# Fitting a minibinder to a MarR-type helix-turn-helix protein

A surface that mixes charge with exposed hydrophobic groups is awkward to bind, because the partner must cover the greasy parts while replacing the water it strips from the polar ones. This site, on an HTH marR-type domain-containing protein from Actinomycetes, posed that problem with a phenylalanine among polar helical residues and a nearby loop rich in arginine. All structures and binding effects here were computed, not measured, and could be mistaken.

Target sequence: MEESAAPARLRALPSWLITRTAMHAGRLVSEGLAVADARGYHYRLLATLEDFGPASQATLGRRTGIHFSDVVATLNELAEREYIQREPDPADRRRNIISLTPAGRRQLRRLDKQVAKIQDELVAPLSAEERNELVRLLTRVLEHHNLA

Starting binder: MRRRIIRARARIERREDDDDPYVSLELEYEDEGGSYSLRVVVREVTEREYEYLYDEYANAFRDFLKTGDRDDIEDYFDRVAEEYGAELEYRR

In silico complex, binder last:
């Protein structure tokens, strides 16, 4: 395990702790999704479609914050794997609506299980109560900045 | 032979006062012939118009990635510039 070289005064800062922990979280998520032949953008787009329903590509870009080129590339990959479909909007045929297929829903459920395992690994030293508190505190901080 | 996408963007932004948002569409790529940059800014657009621009760009970009035919994507930018009376900034 690599030791931090940062001074003690930095290691007590929430910003330093969040940044260093995020590096490990990112690594674990990337590795865990790769086991299921998936990437983070696959999961984010599939989850967004499940939670919010069918949507235009523009709406998916807005909801996910994923840049245009990555949205297009990722949706192409998902369509090739038959996890999503594109159809003209019956109310406005100038745009397409993206929706999950049954295979896409099954893939999302598989990815949910992988993501849950990744979270268990990430926060393994924490009790269930500590894990809930971590989520609560991080959520409060995140919501403050997202509202700014 | 091979094409490399440097940047492809579609954004809707509001500047100061929120009078009307604007949409910027950008593409920068390289191939054996050199570097290419296209940019169009469309002003006074609605959210619905942004959805059309985004979706049509996504379709043209998808075709461009598949075929490599420059006409697929340059025709899109030309049409947007003409349709909205905007200036196409094109560099080679």
């Amino acid at each position: 395990m690599e030791e931090s070289a940062a001074p003690a005064r930095l290691r007590a800062l929430p910003s330093w702790l969040i940044t260093r922990t995020a590096m490990h979280a990112g690594r674990l998520v990337s590795e865990g999704l790769a086991v299921a032949d998936a990437r983070g953008y696959h999961y984010r787009l599939l989850a967004t479609l499940e939670d919010f329903g069918p949507a235009s590509q523009a709406t998916l870009g807005r909801r996910t914050g994923i840049h245009f080129s990555d949205v297009v590339a990722t949706l192409n990959e998902l369509a090739e794997r038959e996890y999503i479909q594109r159809e003209p909007d019956p109310a406005d045929r100038r745009r397409n609506i993206i929706s999950l297929t049954p295979a896409g829903r099954r893939q999302l459920r598989r990815l949910d299980k992988q993501v849950a395992k990744i979270q268990d690994e990430l926060v393994a030293p924490l009790s269930a109560e500590e894990r809930n508190e971590l989520v609560r505190l991080l959520t409060r901080v995140l919501e403050h900045h997202n509202l700014a | 032979m091979r094409r490399r996408i440097i940047r492809a963007r579609a954004r809707i932004e509001r500047r100061e006062d929120d009078d009307d948002p604007y949409v910027s569409l950008e593409l920068e790529y390289e191939d054996e012939g050199g570097s290419y940059s296209l940019r169009v800014v469309v002003r006074e657009v609605t959210e619905r118009e942004y959805e059309y621009l985004y979706d049509e760009y996504a379709n043209a970009f998808r075709d461009f990635l598949k075929t490599g035919d420059r006409d697929d994507i340059e025709d899109y930018f030309d049409r947007v510039a003409e349709e909205y009376g905007a200036e196409l900034e094109y560099r080679r």

The 92-residue binder met the target mainly through its first helix, with some contact from its first strand. Each step mutated the running best, initially this starting design, and was compared with it. Mutations always refer to the binder.

## Step 1: Y57V

Binder Y57, in the first helix, rested against target F68. Given Y57V, the binder was predicted to bind far worse, and the mutation was dropped. Valine still reached F68, but binder A8 and F61 lost touch with that ring as I12 picked it up. A small, branched side chain probably could not preserve the enclosure that tyrosine helped form.

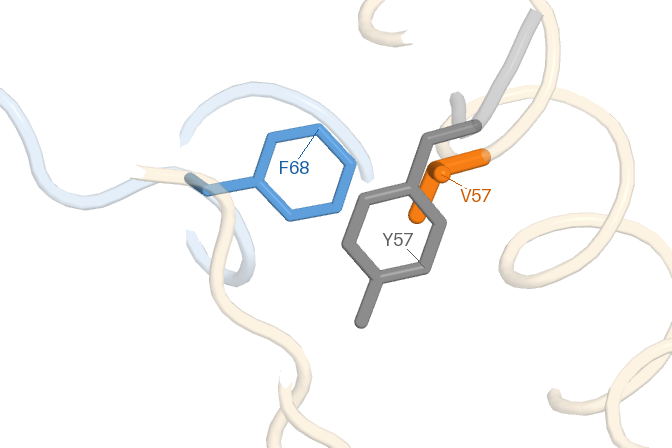
Y57V beside target F68, with the old side chain gray, the new one orange and target residues blue. Only one of the repeated predictions is pictured each time, with dashes for its possible hydrogen bonds; the text counts only contacts that most of the models share.

## Step 2: A8P, Y52F and D55E

Binder A8, in the first strand, touched target F68. On the helix, Y52 hydrogen-bonded to target D92 and lay against R94, while D55 bonded to target Q57 and the N96 backbone. For this variant, expected binding was far weaker than the running best's. Proline left F68, phenylalanine kept only R94, and glutamate held Q57 but lost N96. Any of these losses could have contributed.

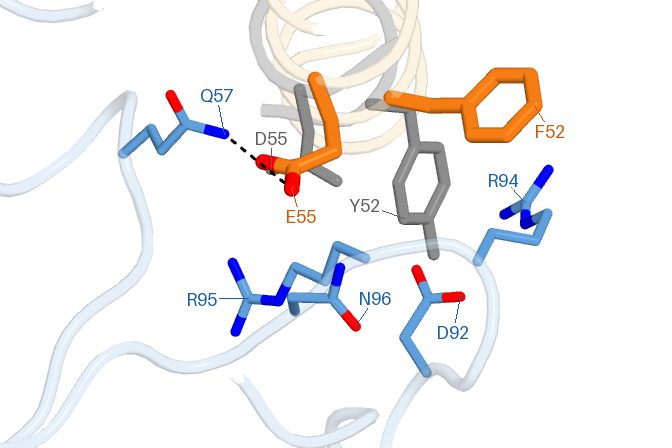
D55E and Y52F with target Q57, D92, R94, R95 and N96.

## Step 3: E51Y, Y54V and D55Q

Binder E51 formed salt bridges with target R62 and R95, Y54 covered target Q57, A58 and F68, and D55 bonded to target Q57 and N96. For predicted binding, the combination was severely harmful. The variant could not be placed reliably on the target. Removing two carboxylates and a ring from one helix face may have been too much, though their effects could not be separated.

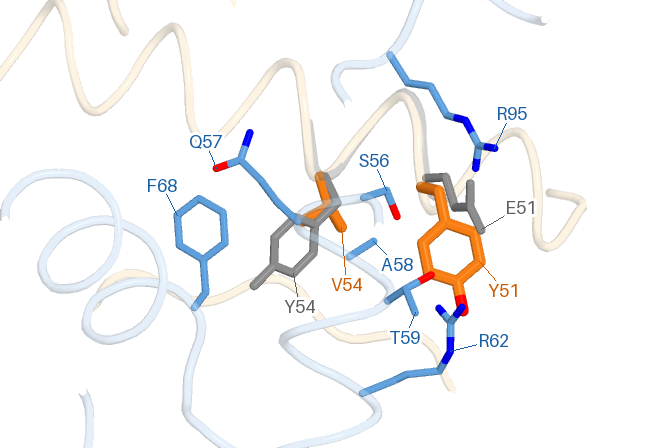
Y54V and E51Y laid onto the earlier design's pose, near target Q57, A58, R62, F68 and R95.

## Step 4: R11K

Binder R11, in the first strand, only grazed target H67. With R11K, predicted binding stayed put, and arginine was retained. Lysine made no lasting target contact, as might be expected of a charge-preserving swap at the edge of the site.

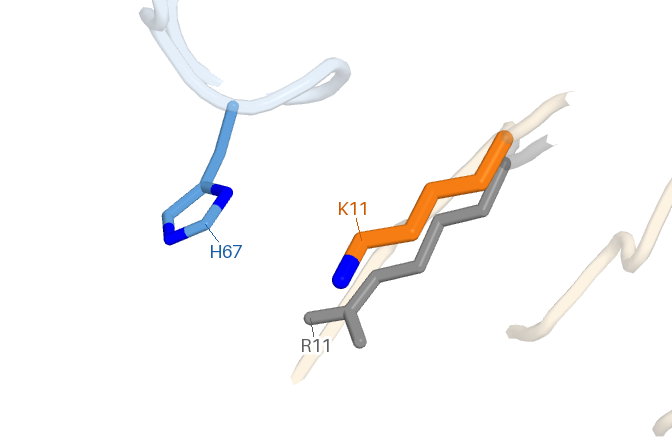
R11K near target H67.

## Step 5: A8V

Binder A8 sat against target F68. Given A8V, the binder was expected to bind no differently, so alanine stayed. Valine did not hold on to F68, but binder I12 moved against the ring, perhaps making up the difference.

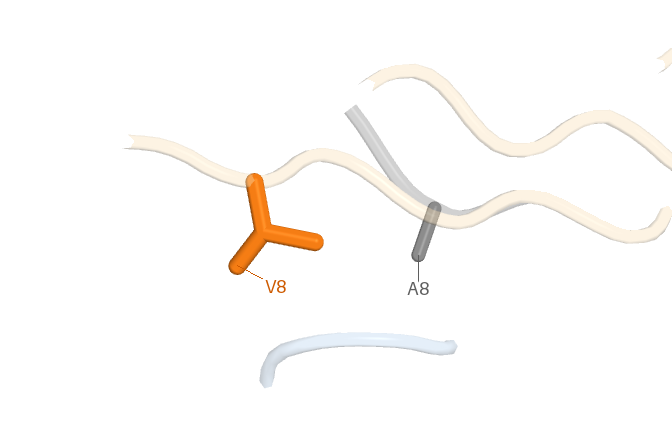
A8V with the old binder laid onto the new pose and no target residue close enough to draw.

## Step 6: E51H

Binder E51 touched target A58 and paired with target R62 and R95. For the E51H variant, we expected much weaker binding than the running best's. No dependable bound arrangement emerged. Histidine is mostly neutral and cannot replace a carboxylate between arginines, so this lone mutation suggested that the negative charge mattered.

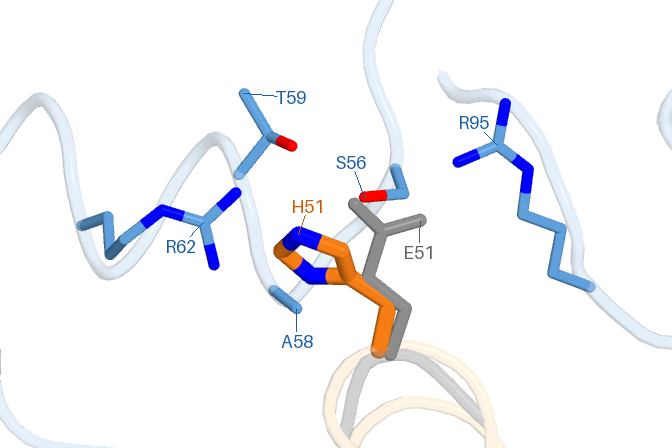
E51H laid onto the earlier design's pose, near target S56, A58, T59, R62 and R95.

## Step 7: A58Y

Binder A58, on the helix, made a small contact with target F68. For modelled binding, A58Y was inconsequential, and it was not kept. Yet the tyrosine spread across target Q57, F68, V72 and L75 and hydrogen-bonded to N76 and R86. Lost contacts, including binder A8 with target F68, may have offset this. There was room for a ring, but no evident reward.

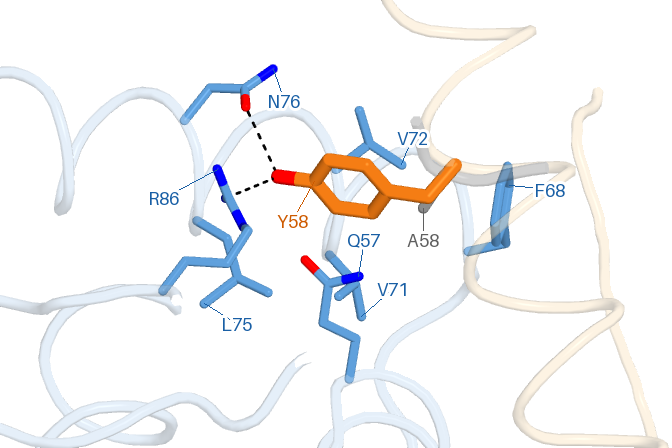
A58Y among target Q57, F68, V71, V72, L75, N76 and R86.

## Step 8: N59E

Binder N59, on the helix, brushed target Q57 and N96. With N59E, predicted binding went up, and the variant became the running best. The glutamate had no persistent target partner. Elsewhere, binder E51 gained a hydrogen bond to target S56, and R48 and E51 settled against target R95. Similar shifts had accompanied neutral mutations, so the contacts did not explain the gain. Extra negative charge near a basic surface, or a steadier helix, might have helped.

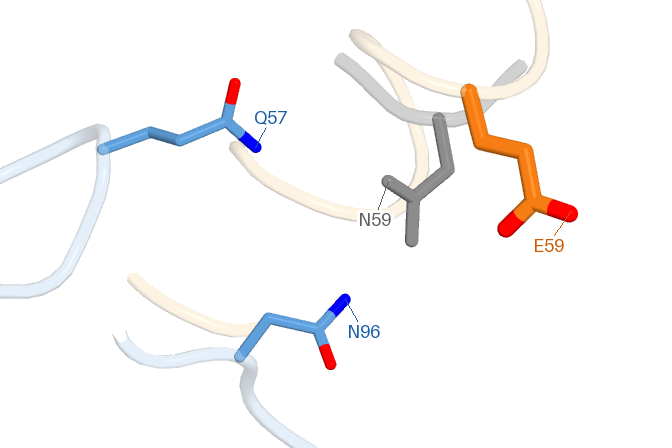
N59E near target Q57 and N96.

## Step 9: Y52S, Y54R and F61M

Binder Y52 lay across target D92, R94 and R95, Y54 covered target Q57, A58 and F68, and F61 touched target F68, S69 and V72. Given these mutations, the binder was predicted to bind much worse. Its position on the target became uncertain. Stripping three rings while adding a positive charge plausibly undermined the helix face, but no one mutation could be blamed.

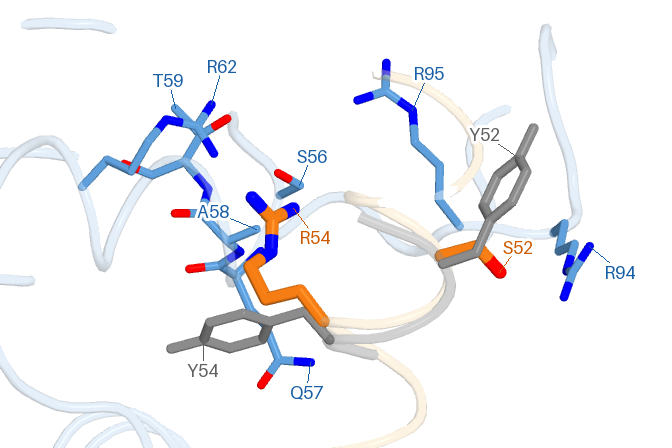
Y54R and Y52S laid onto the earlier design's pose, near target Q57, A58, R62, R94 and R95.

## Step 10: Y52A

Binder Y52 hydrogen-bonded to target D92 and leaned on R94 and R95. For the Y52A variant, expected binding fell far below the running best's. Alanine reached only R94. The tyrosine had probably served the loop in two ways, offering its hydroxyl to the aspartate and its flat ring to the arginines, and a methyl group could do neither well.

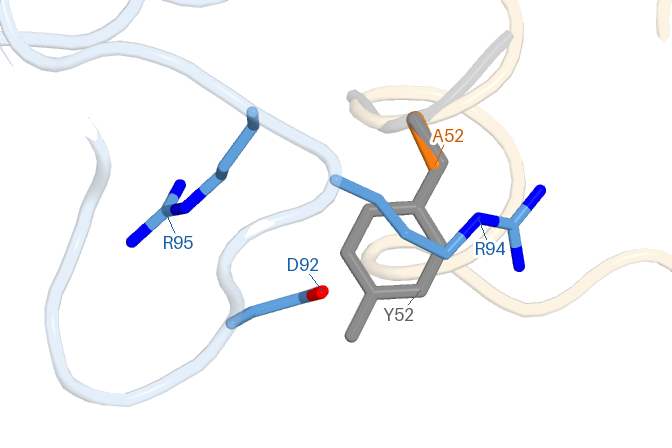
Y52A against target D92, R94 and R95.

## Step 11: E47L, R48S and R62Q

Binder E47 and R48 formed salt bridges with target R62 and D92, respectively. The binder's own R62 touched target V72 and sat near the like-charged R86. For predicted binding, this set was very harmful. Leucine still touched target R62, serine hydrogen-bonded to D92, and glutamine bonded to N76. However, both salt bridges were gone and binder Y52 had let go of D92 and R95, so a loosened hold on the loop was a likely contributor.

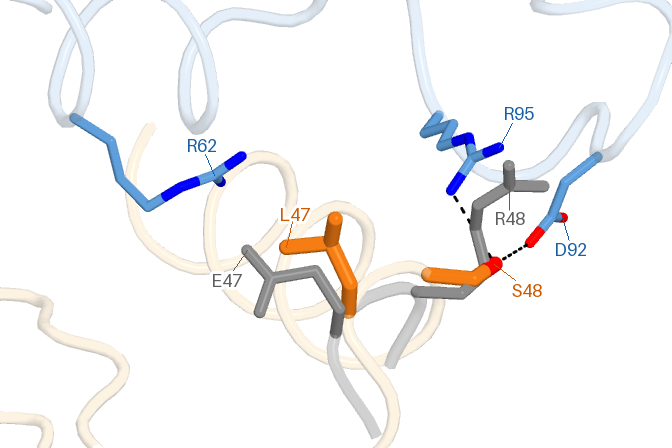
R48S and E47L with target R62, D92 and R95.

## Step 12: A8S, A10T and Y52F

Binder A8 and A10 both met target F68, and Y52 hydrogen-bonded to target D92. With these mutations, computed binding went down sharply, and no trustworthy complex was obtained. The changes made the strand more polar beside a hydrophobic ring and removed the hydroxyl that served D92. Either could have hurt, since Y52F again came with other mutations.

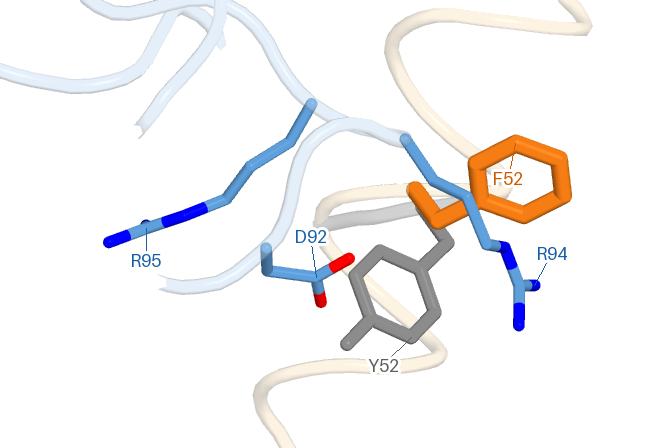
Y52F with target D92, R94 and R95.

## Step 13: E47D

Binder E47, on the helix, paired with target R62. Given E47D, the binder was expected to bind about as well, and glutamate was retained. The shorter aspartate lost the salt bridge, suggesting that this pair was dispensable and was not the main cause of the drop in step 11.

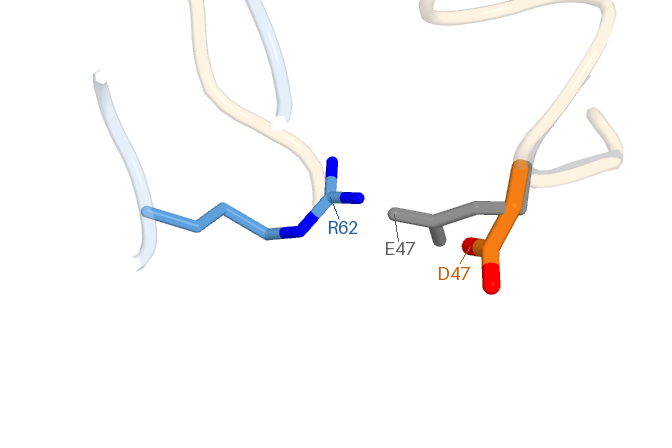
E47D near target R62.

## Step 14: Y52E

Binder Y52 spanned target D92, R94 and R95. For the Y52E variant, we expected far weaker binding than the running best's. Glutamate did make a salt bridge with R94, but it lost R95 and brought negative charge next to D92, where there had been a hydrogen bond. The new ion pair apparently could not replace the ring and hydroxyl.

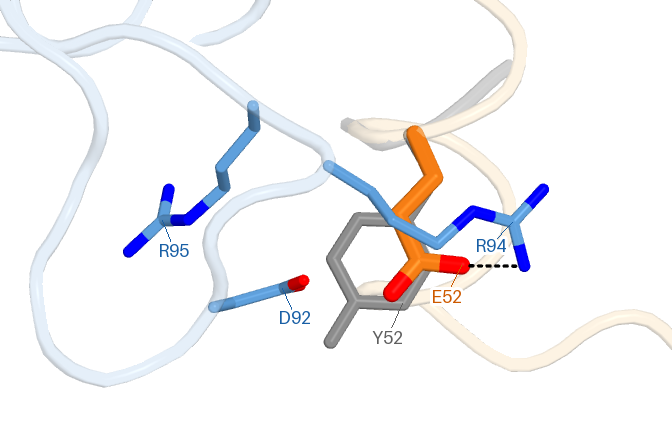
Y52E beside target D92, R94 and R95.

## Step 15: R9D, V42A and R62T

Binder R9, in the first strand, skimmed target F68, and V42, in the third, had no regular target contact. Binder R62 touched target V72 close to R86. For predicted binding, the trio was beneficial, and all three joined N59E in the running best. Aspartate only grazed target H67 and F68, alanine stayed clear, and threonine hydrogen-bonded to target N76. Relief of repulsion from R86 was a plausible reason but unproven, as glutamine had offered the same relief and bond within the much weaker variant of step 11.

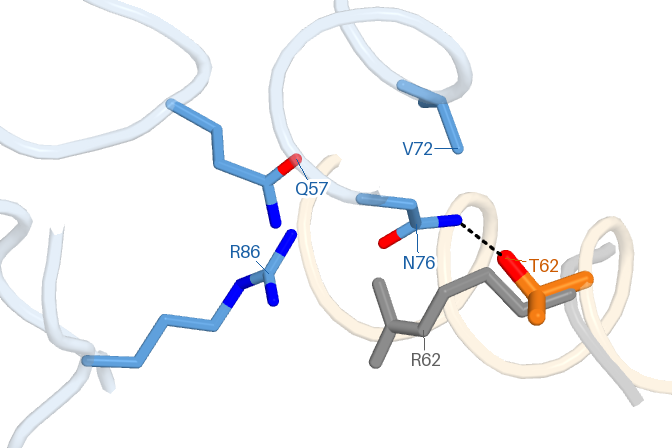
R62T with target Q57, V72, N76 and R86.

## Step 16: S35R, E44R and E51D

Binder S35, in the third strand, and E44, in a loop, made no sustained target contact. E51 hydrogen-bonded to target S56 and T59 and paired with R95. With these mutations, predicted binding held level, and none was kept. The arginines stayed off the target, while aspartate lost T59 but preserved S56 and the R95 salt bridge. Taken with E51H, this suggested that charge mattered more than length here.

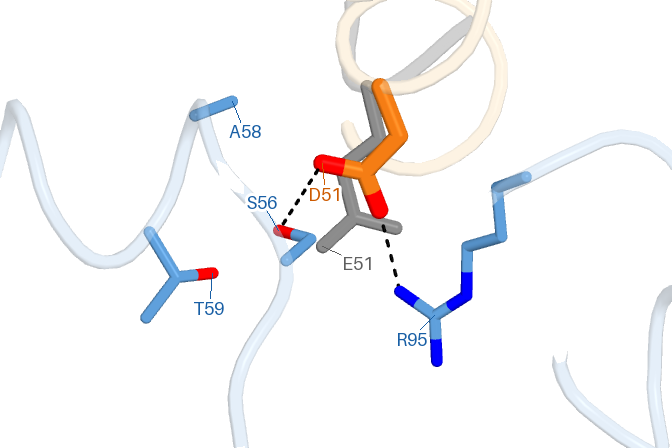
E51D with target S56, A58, T59 and R95.

## Step 17: R48Q, Y54Q and D55Q

Binder R48 paired with target D92, Y54 covered target Q57, A58 and F68, and D55 bonded to target Q57 and the N96 backbone. Given three glutamines, the binder was predicted to bind far worse. Each found hydrogen bonds: binder Q48 to target D92, Q54 to target Q57 and the A58 backbone, and Q55 to the target backbone at R94 and N96. Neutral amides probably substituted poorly for the charges and ring together, and binder A8 also lost a backbone bond to target S69.

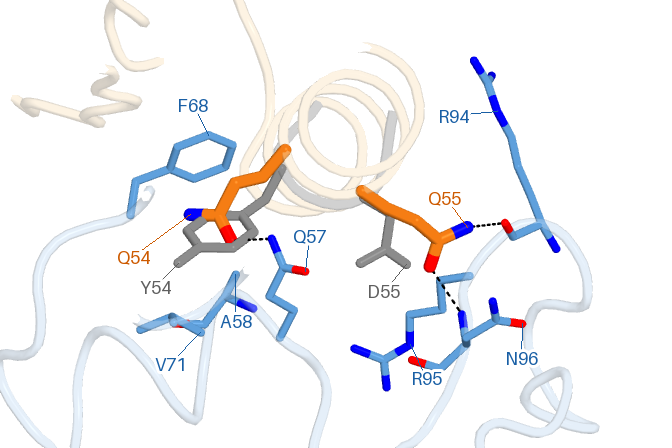
Y54Q and D55Q with target Q57, A58, F68, R94, R95 and N96.

## Step 18: I73A, E82R and Y90V

Binder I73 and E82, in the second helix, and Y90, in the fourth strand, had no stable contact with the target. For this variant, expected binding was on par with the running best's, which was kept. The replacements also lay outside the interface, which probably explained the indifference, though it said little about the stability of the fold.

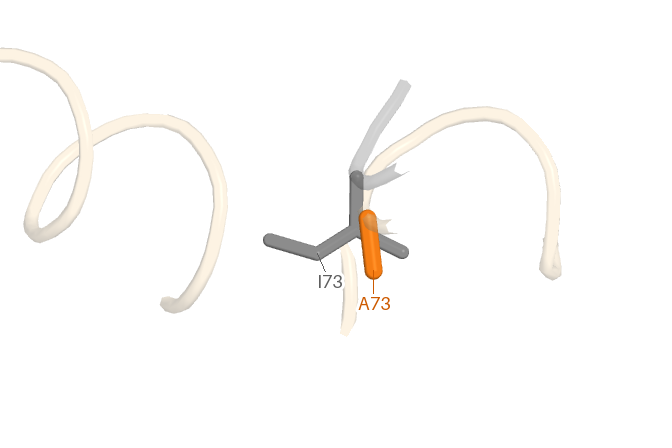
I73A, with no target residue close enough to draw.

## Step 19: Y52K

Binder Y52 bonded to target D92 and rested on R94 and R95. For predicted binding, Y52K was harmful, though less so than alanine or glutamate had been in their steps. Lysine touched only R94, bringing like charges together. Since small, acidic and basic replacements all fell short, the common cause was probably the loss of tyrosine's fit across the loop.

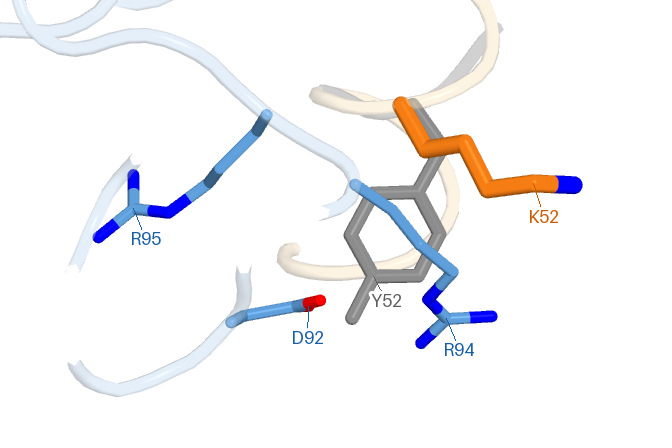
Y52K near target D92, R94 and R95.

## What this target wants from a binder

The best design came from step 15 and carried R9D, V42A, N59E and R62T. It was predicted to bind better than the start, with a confidently modelled interface.

Final binder: MRRRIIRADARIERREDDDDPYVSLELEYEDEGGSYSLRVVAREVTEREYEYLYDEYAEAFTDFLKTGDRDDIEDYFDRVAEEYGAELEYRR

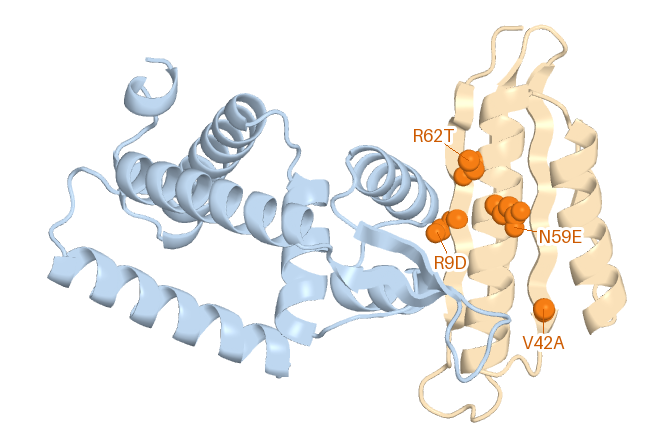
The final complex, with the target pale blue, the binder pale orange and the side chains that differ from the start as orange spheres.

The predictions favored a hydrophobic enclosure for target F68, built from binder Y54, Y57 and F61 with alanines at 8, 10 and 58. The case for a ring was clearest at 57, because 54 and 61 changed only in groups. Valine at 8 and tyrosine at 58 were tolerated without benefit.

On the polar side, they favored tyrosine at binder 52, lying across the target loop and bonding to D92, and an acid at 51, facing target S56 and R95. Binder R48, paired with target D92, and D55, bonded to target Q57 and N96, also looked worth keeping, although neither was mutated alone. At the margins, glutamate at binder 59 was favored, as was the combination that put a small, neutral threonine at 62 beside target N76.

The changes to avoid, by these predictions, were shrinking binder Y57, replacing Y52, removing the charge at 51, and exchanging several of the helix's rings and charges at once. New contacts alone were a poor guide, since variants gained hydrogen bonds or salt bridges without any expected gain in binding.